Fitting a nanobody to a helical patch on a mycobacterial tryptophanase

How does a binder grip a surface that is both greasy and charged? This site on tryptophanase from Mycobacterium is mostly helical, with tryptophans, leucines and alanines set among acidic side chains and a lysine. Covering the nonpolar groups is generally favorable, but burying their charged neighbors is costly unless the binder replaces the water they lose.

The target sequence, which may be one domain of the protein: MDTWAEADLAWKLVDVTSPSLSAAESAQLYAVLGAGDSYRAITTVLRALVQHAVPLPADLKAELTDCLSAYQHSVAAPHLDQLLRAVPPV

The starting nanobody, 118 residues long: QGQLVESGGGLVQPGGSLRLSCADAGDIYIFARNAWYRQAPGKERELVARIGYPDGTDYADFVKGRFTISRDNAKSTLYLQMNSLKPEDTAMYYCARGRSSFSDYDYWGQGTRVTVSA

Predicted starting complex, target first:
């Protein structure tokens, strides 16, 4: 697992999406990032986007698709794929 | 998109320093992933350093501590500061840009030559 690449993606997602989330959700996300749990930050963002019906910018969706390809044999990949498919289209 | 253009290569003695630059008019932005690669004759291209969002860096084990990657988004320029150079650093150095840390880089420069010899 490329932890550098995962953290890079997590920071992008949280910074882009936090203005569309509640103060409590945003605080949770930055705490998760600060603890170094990039995968949890990514999945938490995606759940919040689905819950709020907020679309994911096309460039970030493409990056998440690339991330899934890199982790295709991980036990985490099916869950991430399910979340990504549930995010509203732009 | 702008064309990537490397500069700053040259001939230096072991222990010397060089600063490589990569011009990319308007395409070095906050979400872009940038990297320096090198290729010695007869070898495959290999990662030297990469920089991502917001400015997280990662270095190949062989260059850790000697090289520093940086970028100036206002000037759309990527840099590689190379100190304590060794003969094994002799190679063509390329800059690259891509949208993702998980995919191949989309754009490559033509390279700048670095030669380290006594």
């Amino acid at each position: 697992m490329d932890t550098w690449a995962e953290a890079d993606l997590a920071w992008k997602l949280v910074d882009v999406t936090s203005p569309s989330l509640s103060a409590a959700e945003s605080a949770q996300l930055y705490a998760v990032l600060g603890a170094g749990d990039s995968y949890r930050a990514i999945t938490t963002v995606l759940r919040a986007l689905v819950q709020h019906a907020v679309p994911l910018p096309a460039d970030l969706k493409a990056e998440l698709t690339d991330c899934l390809s890199a982790y295709q044999h991980s036990v985490a990949a099916p869950h991430l794929d399910q979340l990504l498919r549930a995010v509203p289209p732009v | 998109q702008g064309q990537l253009v490397e500069s700053g290569g040259g001939l230096v003695q072991p222990g010397g320093s060089l600063r490589l630059s990569c011009a990319d008019a308007g395409d070095i932005y906050i979400f872009a992933r940038n990297a320096w690669y090198r290729q010695a004759p007869g070898k495959e291209r290999e990662l030297v350093a990469r920089i991502g969002y917001p400015d997280g860096t990662d270095y190949a084990d062989f260059v850790k501590g000697r090289f520093t990657i940086s970028r100036d988004n206002a000037k759309s320029t990527l840099y590689l500061q190379m100190n304590s150079l060794k003969p094994e650093d002799t190679a063509m150095y390329y800059c690259a840009r891509g949208r993702s840390s998980f995919s191949d880089y989309d754009y490559w420069g033509q390279g700048t030559r670095v030669t380290v010899s006594a």

Every structure and binding change here was predicted by a computational model, and none was measured. Residues are numbered sequentially along each chain, without an antibody numbering scheme.

At the start, all three of the nanobody's binding loops, or CDRs, reached the target. In CDR1, F31 lay against target K12 and V16. In CDR2, R50 formed a salt bridge with target D2 and joined D58 against target W4, while Y53 met target D8, W11, K12 and D15. In CDR3, S100 and S101 hydrogen-bonded to target D66 and D8 respectively, and F102 rested across helical side chains.

Step 1. The substitution was F102H in CDR3, and the predicted verdict was an impaired binder. The phenylalanine had nestled against target A5, L9, D66, C67, A70 and Y71, whereas the histidine variant could not be placed reliably on the target. A smaller, more polar ring probably suited this largely nonpolar patch less well. F102 stayed.

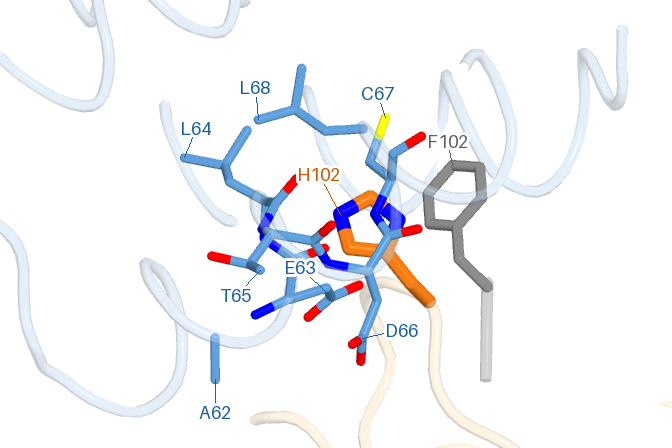
F102H laid onto the earlier design's pose near target E63, D66 and C67, with the old side chain gray, the new one orange and target residues blue. These views use one predicted model apiece and draw its polar contacts as dashes; the text goes by what most predictions agree on, which may be fewer bonds.

Step 2. The computed effect of D58S on binding was strongly negative. This CDR2 aspartate had leaned on target W4, and with serine there, no convincing arrangement of the complex emerged. Serine may have been too short to cover the tryptophan, and the starting sequence remained the best design so far.

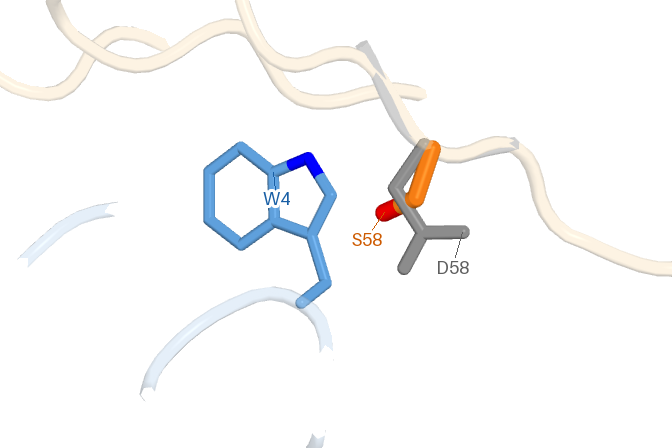
D58S laid onto the earlier design's pose, beside target W4.

Step 3. For this binder, G52Y in CDR2 was predicted to hinder binding severely. The glycine had only grazed target W4 and D8, and the tyrosine variant had no dependable binding position. A glycine that makes little contact can still matter by letting the backbone approach closely, which a bulky ring might prevent. G52 was retained.

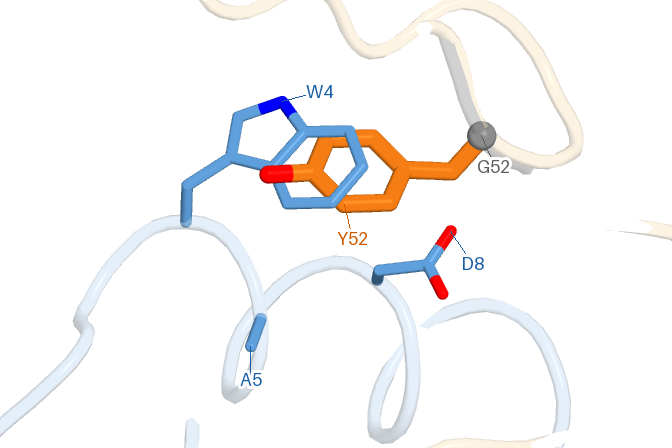
G52Y overlaid on the earlier design's pose, with target W4, A5 and D8.

Step 4. F102G was expected to lower affinity for the target sharply. It removed the CDR3 ring that had covered target A5, L9, C67 and their neighbors, and the placement of the nanobody became uncertain. Lost nonpolar contact was the likely cause, perhaps compounded by a floppier loop. The substitution was dropped.

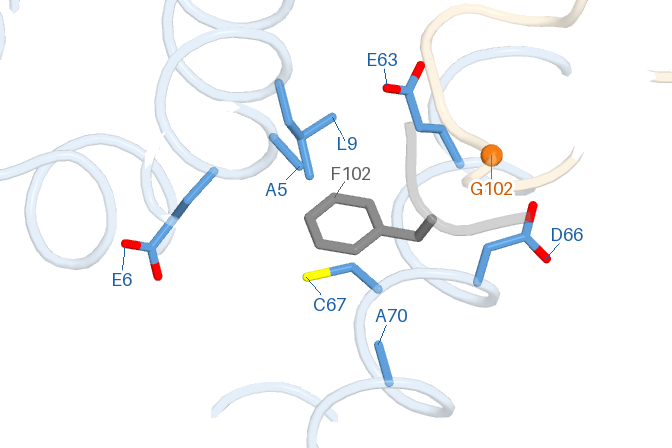
F102G overlaid on the earlier design's pose, with target A5, L9, D66, C67 and A70.

Step 5. Once G56L was in the sequence, predicted affinity was higher. This CDR2 glycine had hardly reached target W4. The leucine settled against target W4, A7 and D8, and its backbone hydrogen-bonded to W4. Here there seemed to be vacant space that a nonpolar side chain could usefully fill. The G56L variant became the best design so far.

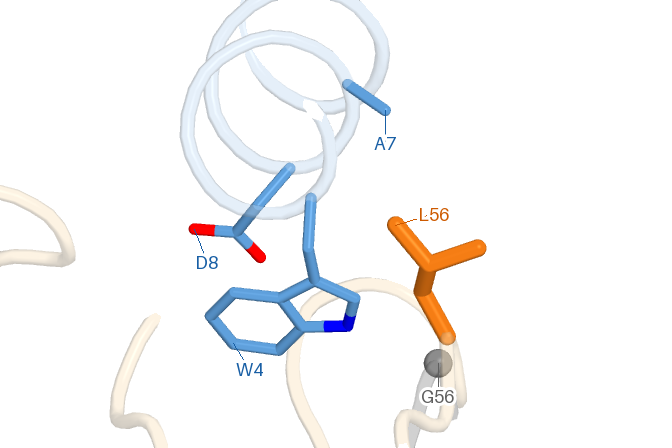
G56L beside target W4, A7 and D8.

Step 6. Next came G52A, and the modelled verdict was a badly impaired binder. Where glycine had sat lightly by target W4 and D8, adding just a methyl group left no trustworthy model of the complex. With both alanine and tyrosine faring poorly, this CDR2 position probably either lacked room or needed a backbone shape that only glycine adopts easily. Glycine stayed.

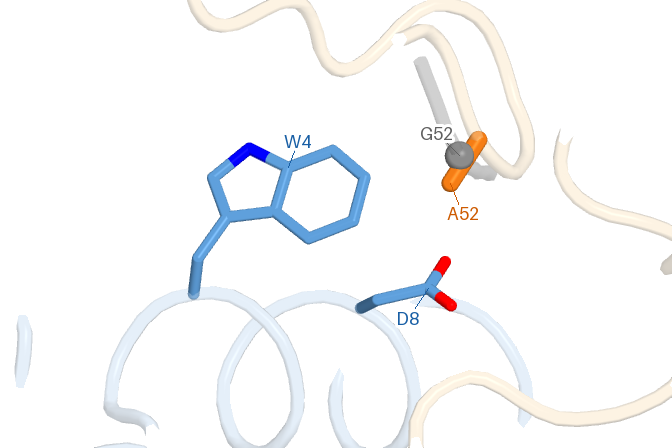
G52A beside target W4 and D8.

Step 7. The predicted effect of I51L on binding was negative. Isoleucine and leucine each made only glancing contact with target W4, so the contacts did not explain the loss. Moving the side chain's branch point may have altered how the base of CDR2 was supported. I51 was kept.

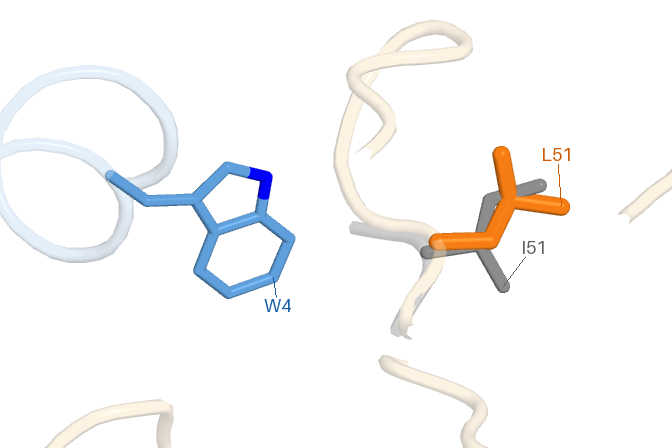
I51L with target W4.

Step 8. In the model, P54R helped binding. The CDR2 proline had rested on target W11, and arginine preserved that contact while adding a salt bridge to target D15. Binder S101 also came to lie against target D8. Arginine plausibly suited this spot because its long stem could follow the tryptophan while its positive tip met the acid. P54R was carried forward with G56L.

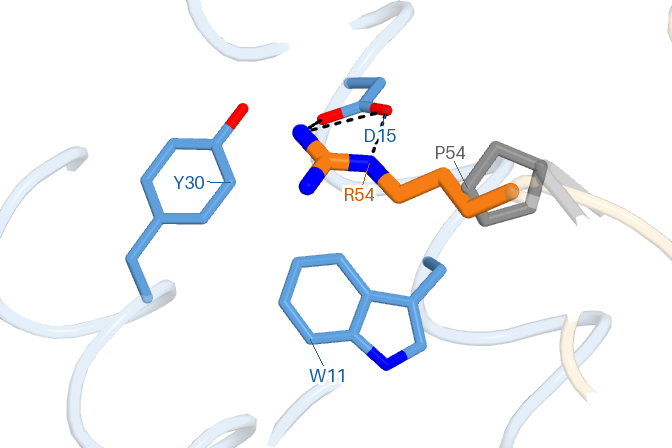
P54R with target W11, D15 and Y30.

Step 9. R54W was expected to lower affinity greatly. Tryptophan still touched target W11, and it both contacted and hydrogen-bonded to target D15, but the salt bridge was gone. This suggested that charge pairing mattered more here than a broad aromatic surface, although the rigid ring may also have fitted awkwardly. Arginine stayed.

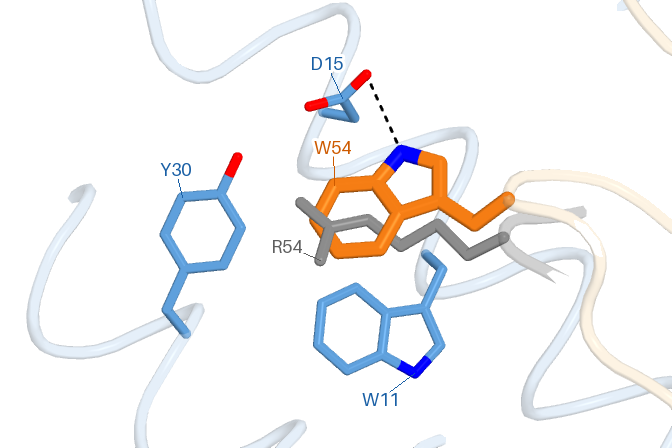
R54W with target W11, D15 and Y30.

Step 10. With D58N in the sequence, computed affinity was essentially unchanged. Asparagine lay against target W4 just as aspartate had. The two are similar in size and shape, so the negative charge appeared dispensable at this CDR2 position. The best design so far kept D58.

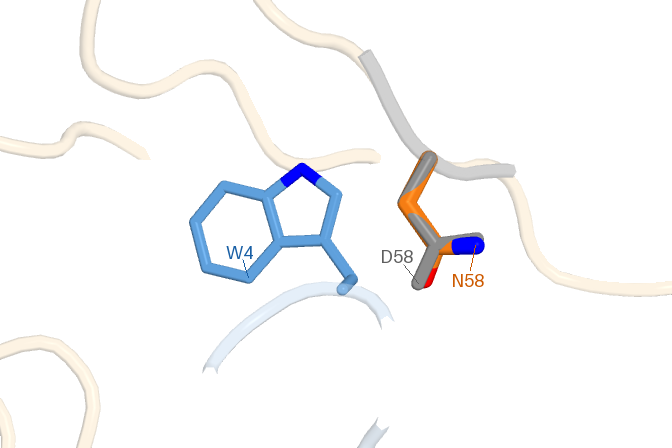
D58N beside target W4.

Step 11. For D58R, the predicted verdict was a weaker binder. Arginine maintained the contact with target W4, but over in CDR3, binder F102 lost touch with target A70. A long, positive side chain near binder R50 may have shifted how the nanobody sat. The substitution was set aside.

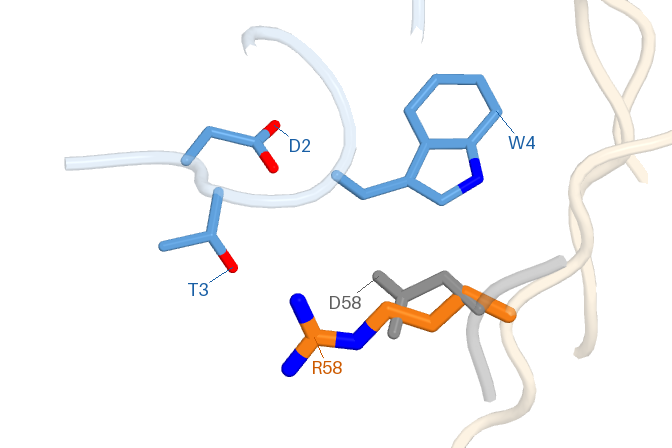
D58R with target D2, T3 and W4.

Step 12. The modelled effect of R33K, in CDR1, was positive. Both side chains leaned on target W4, and the visible difference lay elsewhere: binder S101 gained contact with target L9, along with hydrogen bonds to the L9 backbone and to target K12. The slimmer lysine may have let CDR3 settle closer while preserving the positive charge. R33K joined P54R and G56L in the best design so far.

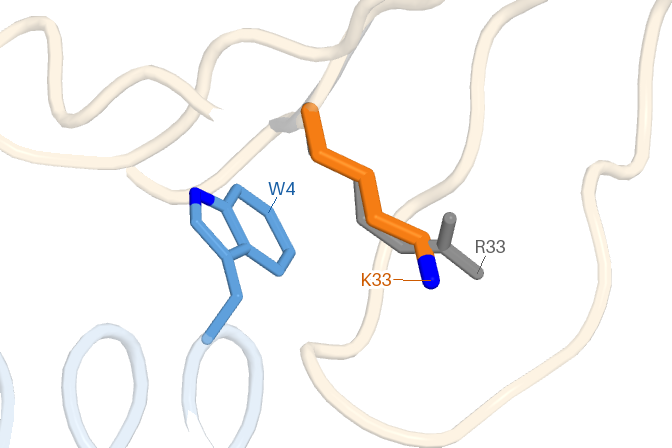
R33K beside target W4.

Step 13. For this binder, Y29S was predicted to be roughly neutral. The CDR1 tyrosine had hydrogen-bonded to target D59, while serine made no lasting contact with the target. That bond was apparently worth little, as often happens when water can satisfy both partners instead. With no clear gain, Y29 stayed.

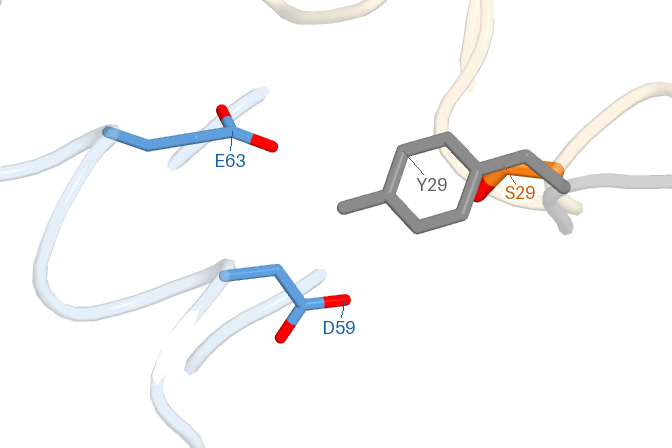
Y29S with target D59 and E63.

Step 14. S101V in CDR3 was expected to lower affinity steeply. Serine had hydrogen-bonded to target D8, K12, E63 and the backbone of L9. Valine made none of those bonds and simply rested against target W4, A5 and D8. Other contacts shifted too: binder L56 traded its packing against target W4 and D8 for W11, and binder F102 traded target E6 for E63. A branched, nonpolar group probably left charged neighbors unsatisfied and disturbed the fit. S101 was retained.

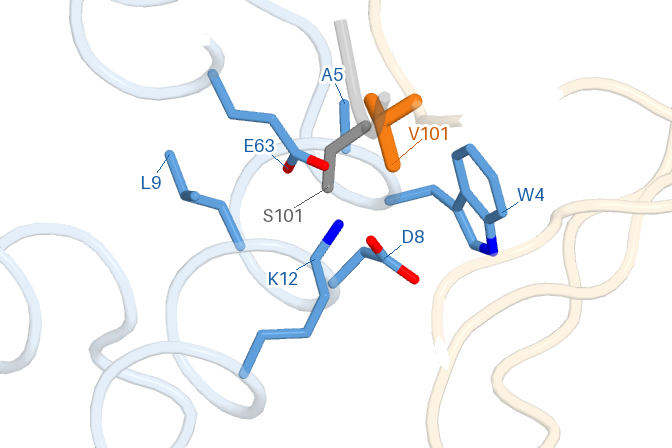
S101V among target W4, A5, D8, L9, K12 and E63.

Step 15. Once F102Y was in place, predicted affinity was about the same. Both rings covered target A5, E6, L9, D66, C67 and A70. Taken with histidine and glycine, this pointed to a preference for a six-membered aromatic ring, with the extra hydroxyl tolerated but unrewarded. Phenylalanine stayed.

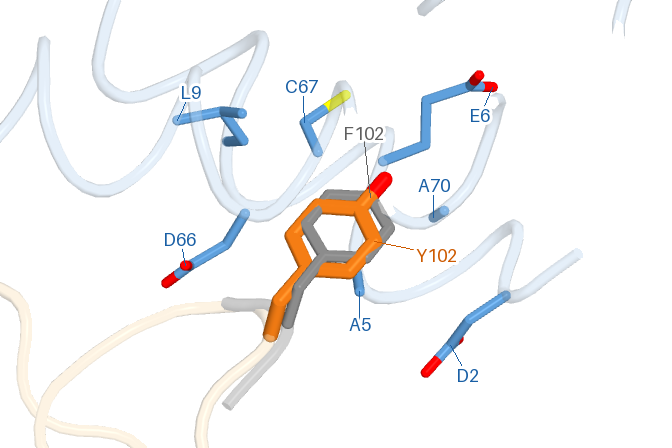
F102Y among target A5, E6, L9, D66, C67 and A70.

Step 16. For T57S in CDR2, the computed verdict was an equivalent binder. In the best design so far, the threonine only brushed target W4, and serine did likewise. The methyl group that distinguishes them seemed to contribute little, and T57 was left in place.

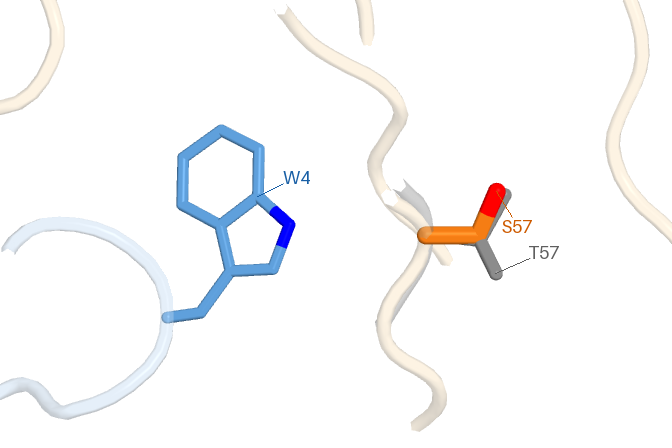
T57S beside target W4.

Step 17. The predicted effect of D58E on binding was about neutral. Glutamate reached target W4 as aspartate had. Across the variants at this position, a medium-sized polar side chain appeared to be enough, with serine probably too short and arginine too long or unsuitably charged. D58 remained.

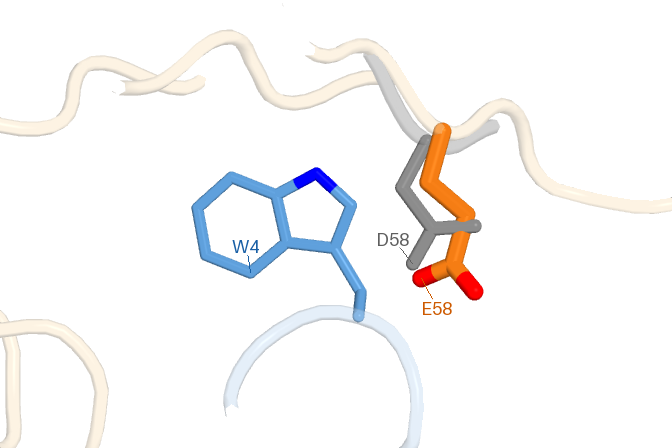
D58E beside target W4.

Step 18. In the model, Y53H made little difference to binding. Histidine kept this CDR2 position's backbone hydrogen bond to target D8, its contact with target W11 and K12, and its hydrogen bond to target D15. It no longer pressed against D15, and binder F31 lost contact with target L60. A ring that could hydrogen-bond apparently sufficed in this mixed environment, unlike at the greasier patch around binder F102. Y53 was kept.

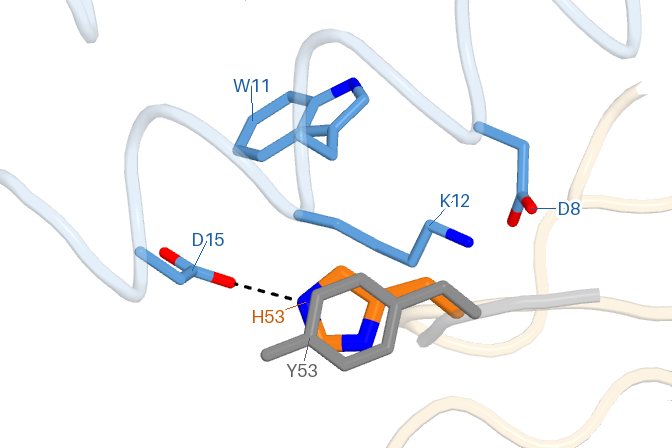
Y53H with target D8, W11, K12 and D15.

The best design overall carried R33K, P54R and G56L. It was predicted to bind far better than the start, and its interface was modelled with confidence.

The final sequence: QGQLVESGGGLVQPGGSLRLSCADAGDIYIFAKNAWYRQAPGKERELVARIGYRDLTDYADFVKGRFTISRDNAKSTLYLQMNSLKPEDTAMYYCARGRSSFSDYDYWGQGTRVTVSA

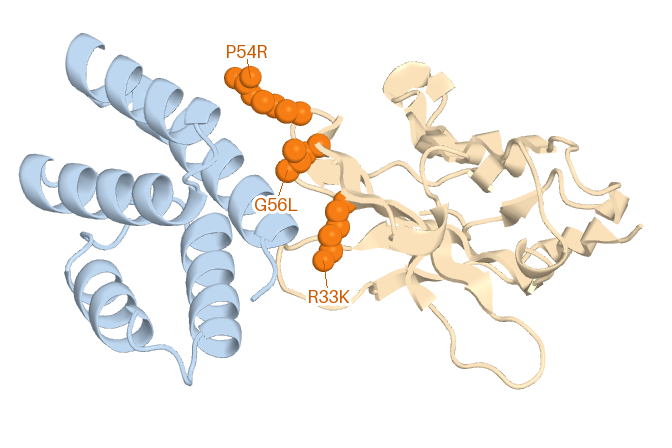
The whole final complex, with the target pale blue, the binder pale orange and the side chains that differ from the start shown as orange spheres.

What did this target want from a binder? The predictions favored nonpolar cover for its tryptophans, combined with partners for the nearby charges. Binder K33, R50, L56 and D58 gathered around target W4, with lysine preferred to arginine at 33, leucine to glycine at 56, and aspartate, asparagine or glutamate about equal at 58. At target W11 and D15, they favored arginine at binder position 54 and accepted tyrosine or histidine at 53. In CDR3, they favored a small, hydrogen-bonding serine at 101 beside phenylalanine or tyrosine at 102. Binder F31 and R50 were part of the interface but were never varied, while positions 29 and 57 tolerated serine.

The predictions argued against adding a side chain at binder G52, replacing I51 with leucine, putting tryptophan at 54, or using serine or arginine at 58. They also disfavored valine at 101 and histidine or glycine at 102. Extra bulk seemed to pay only where there was room for it and where its chemistry matched the target surface opposite.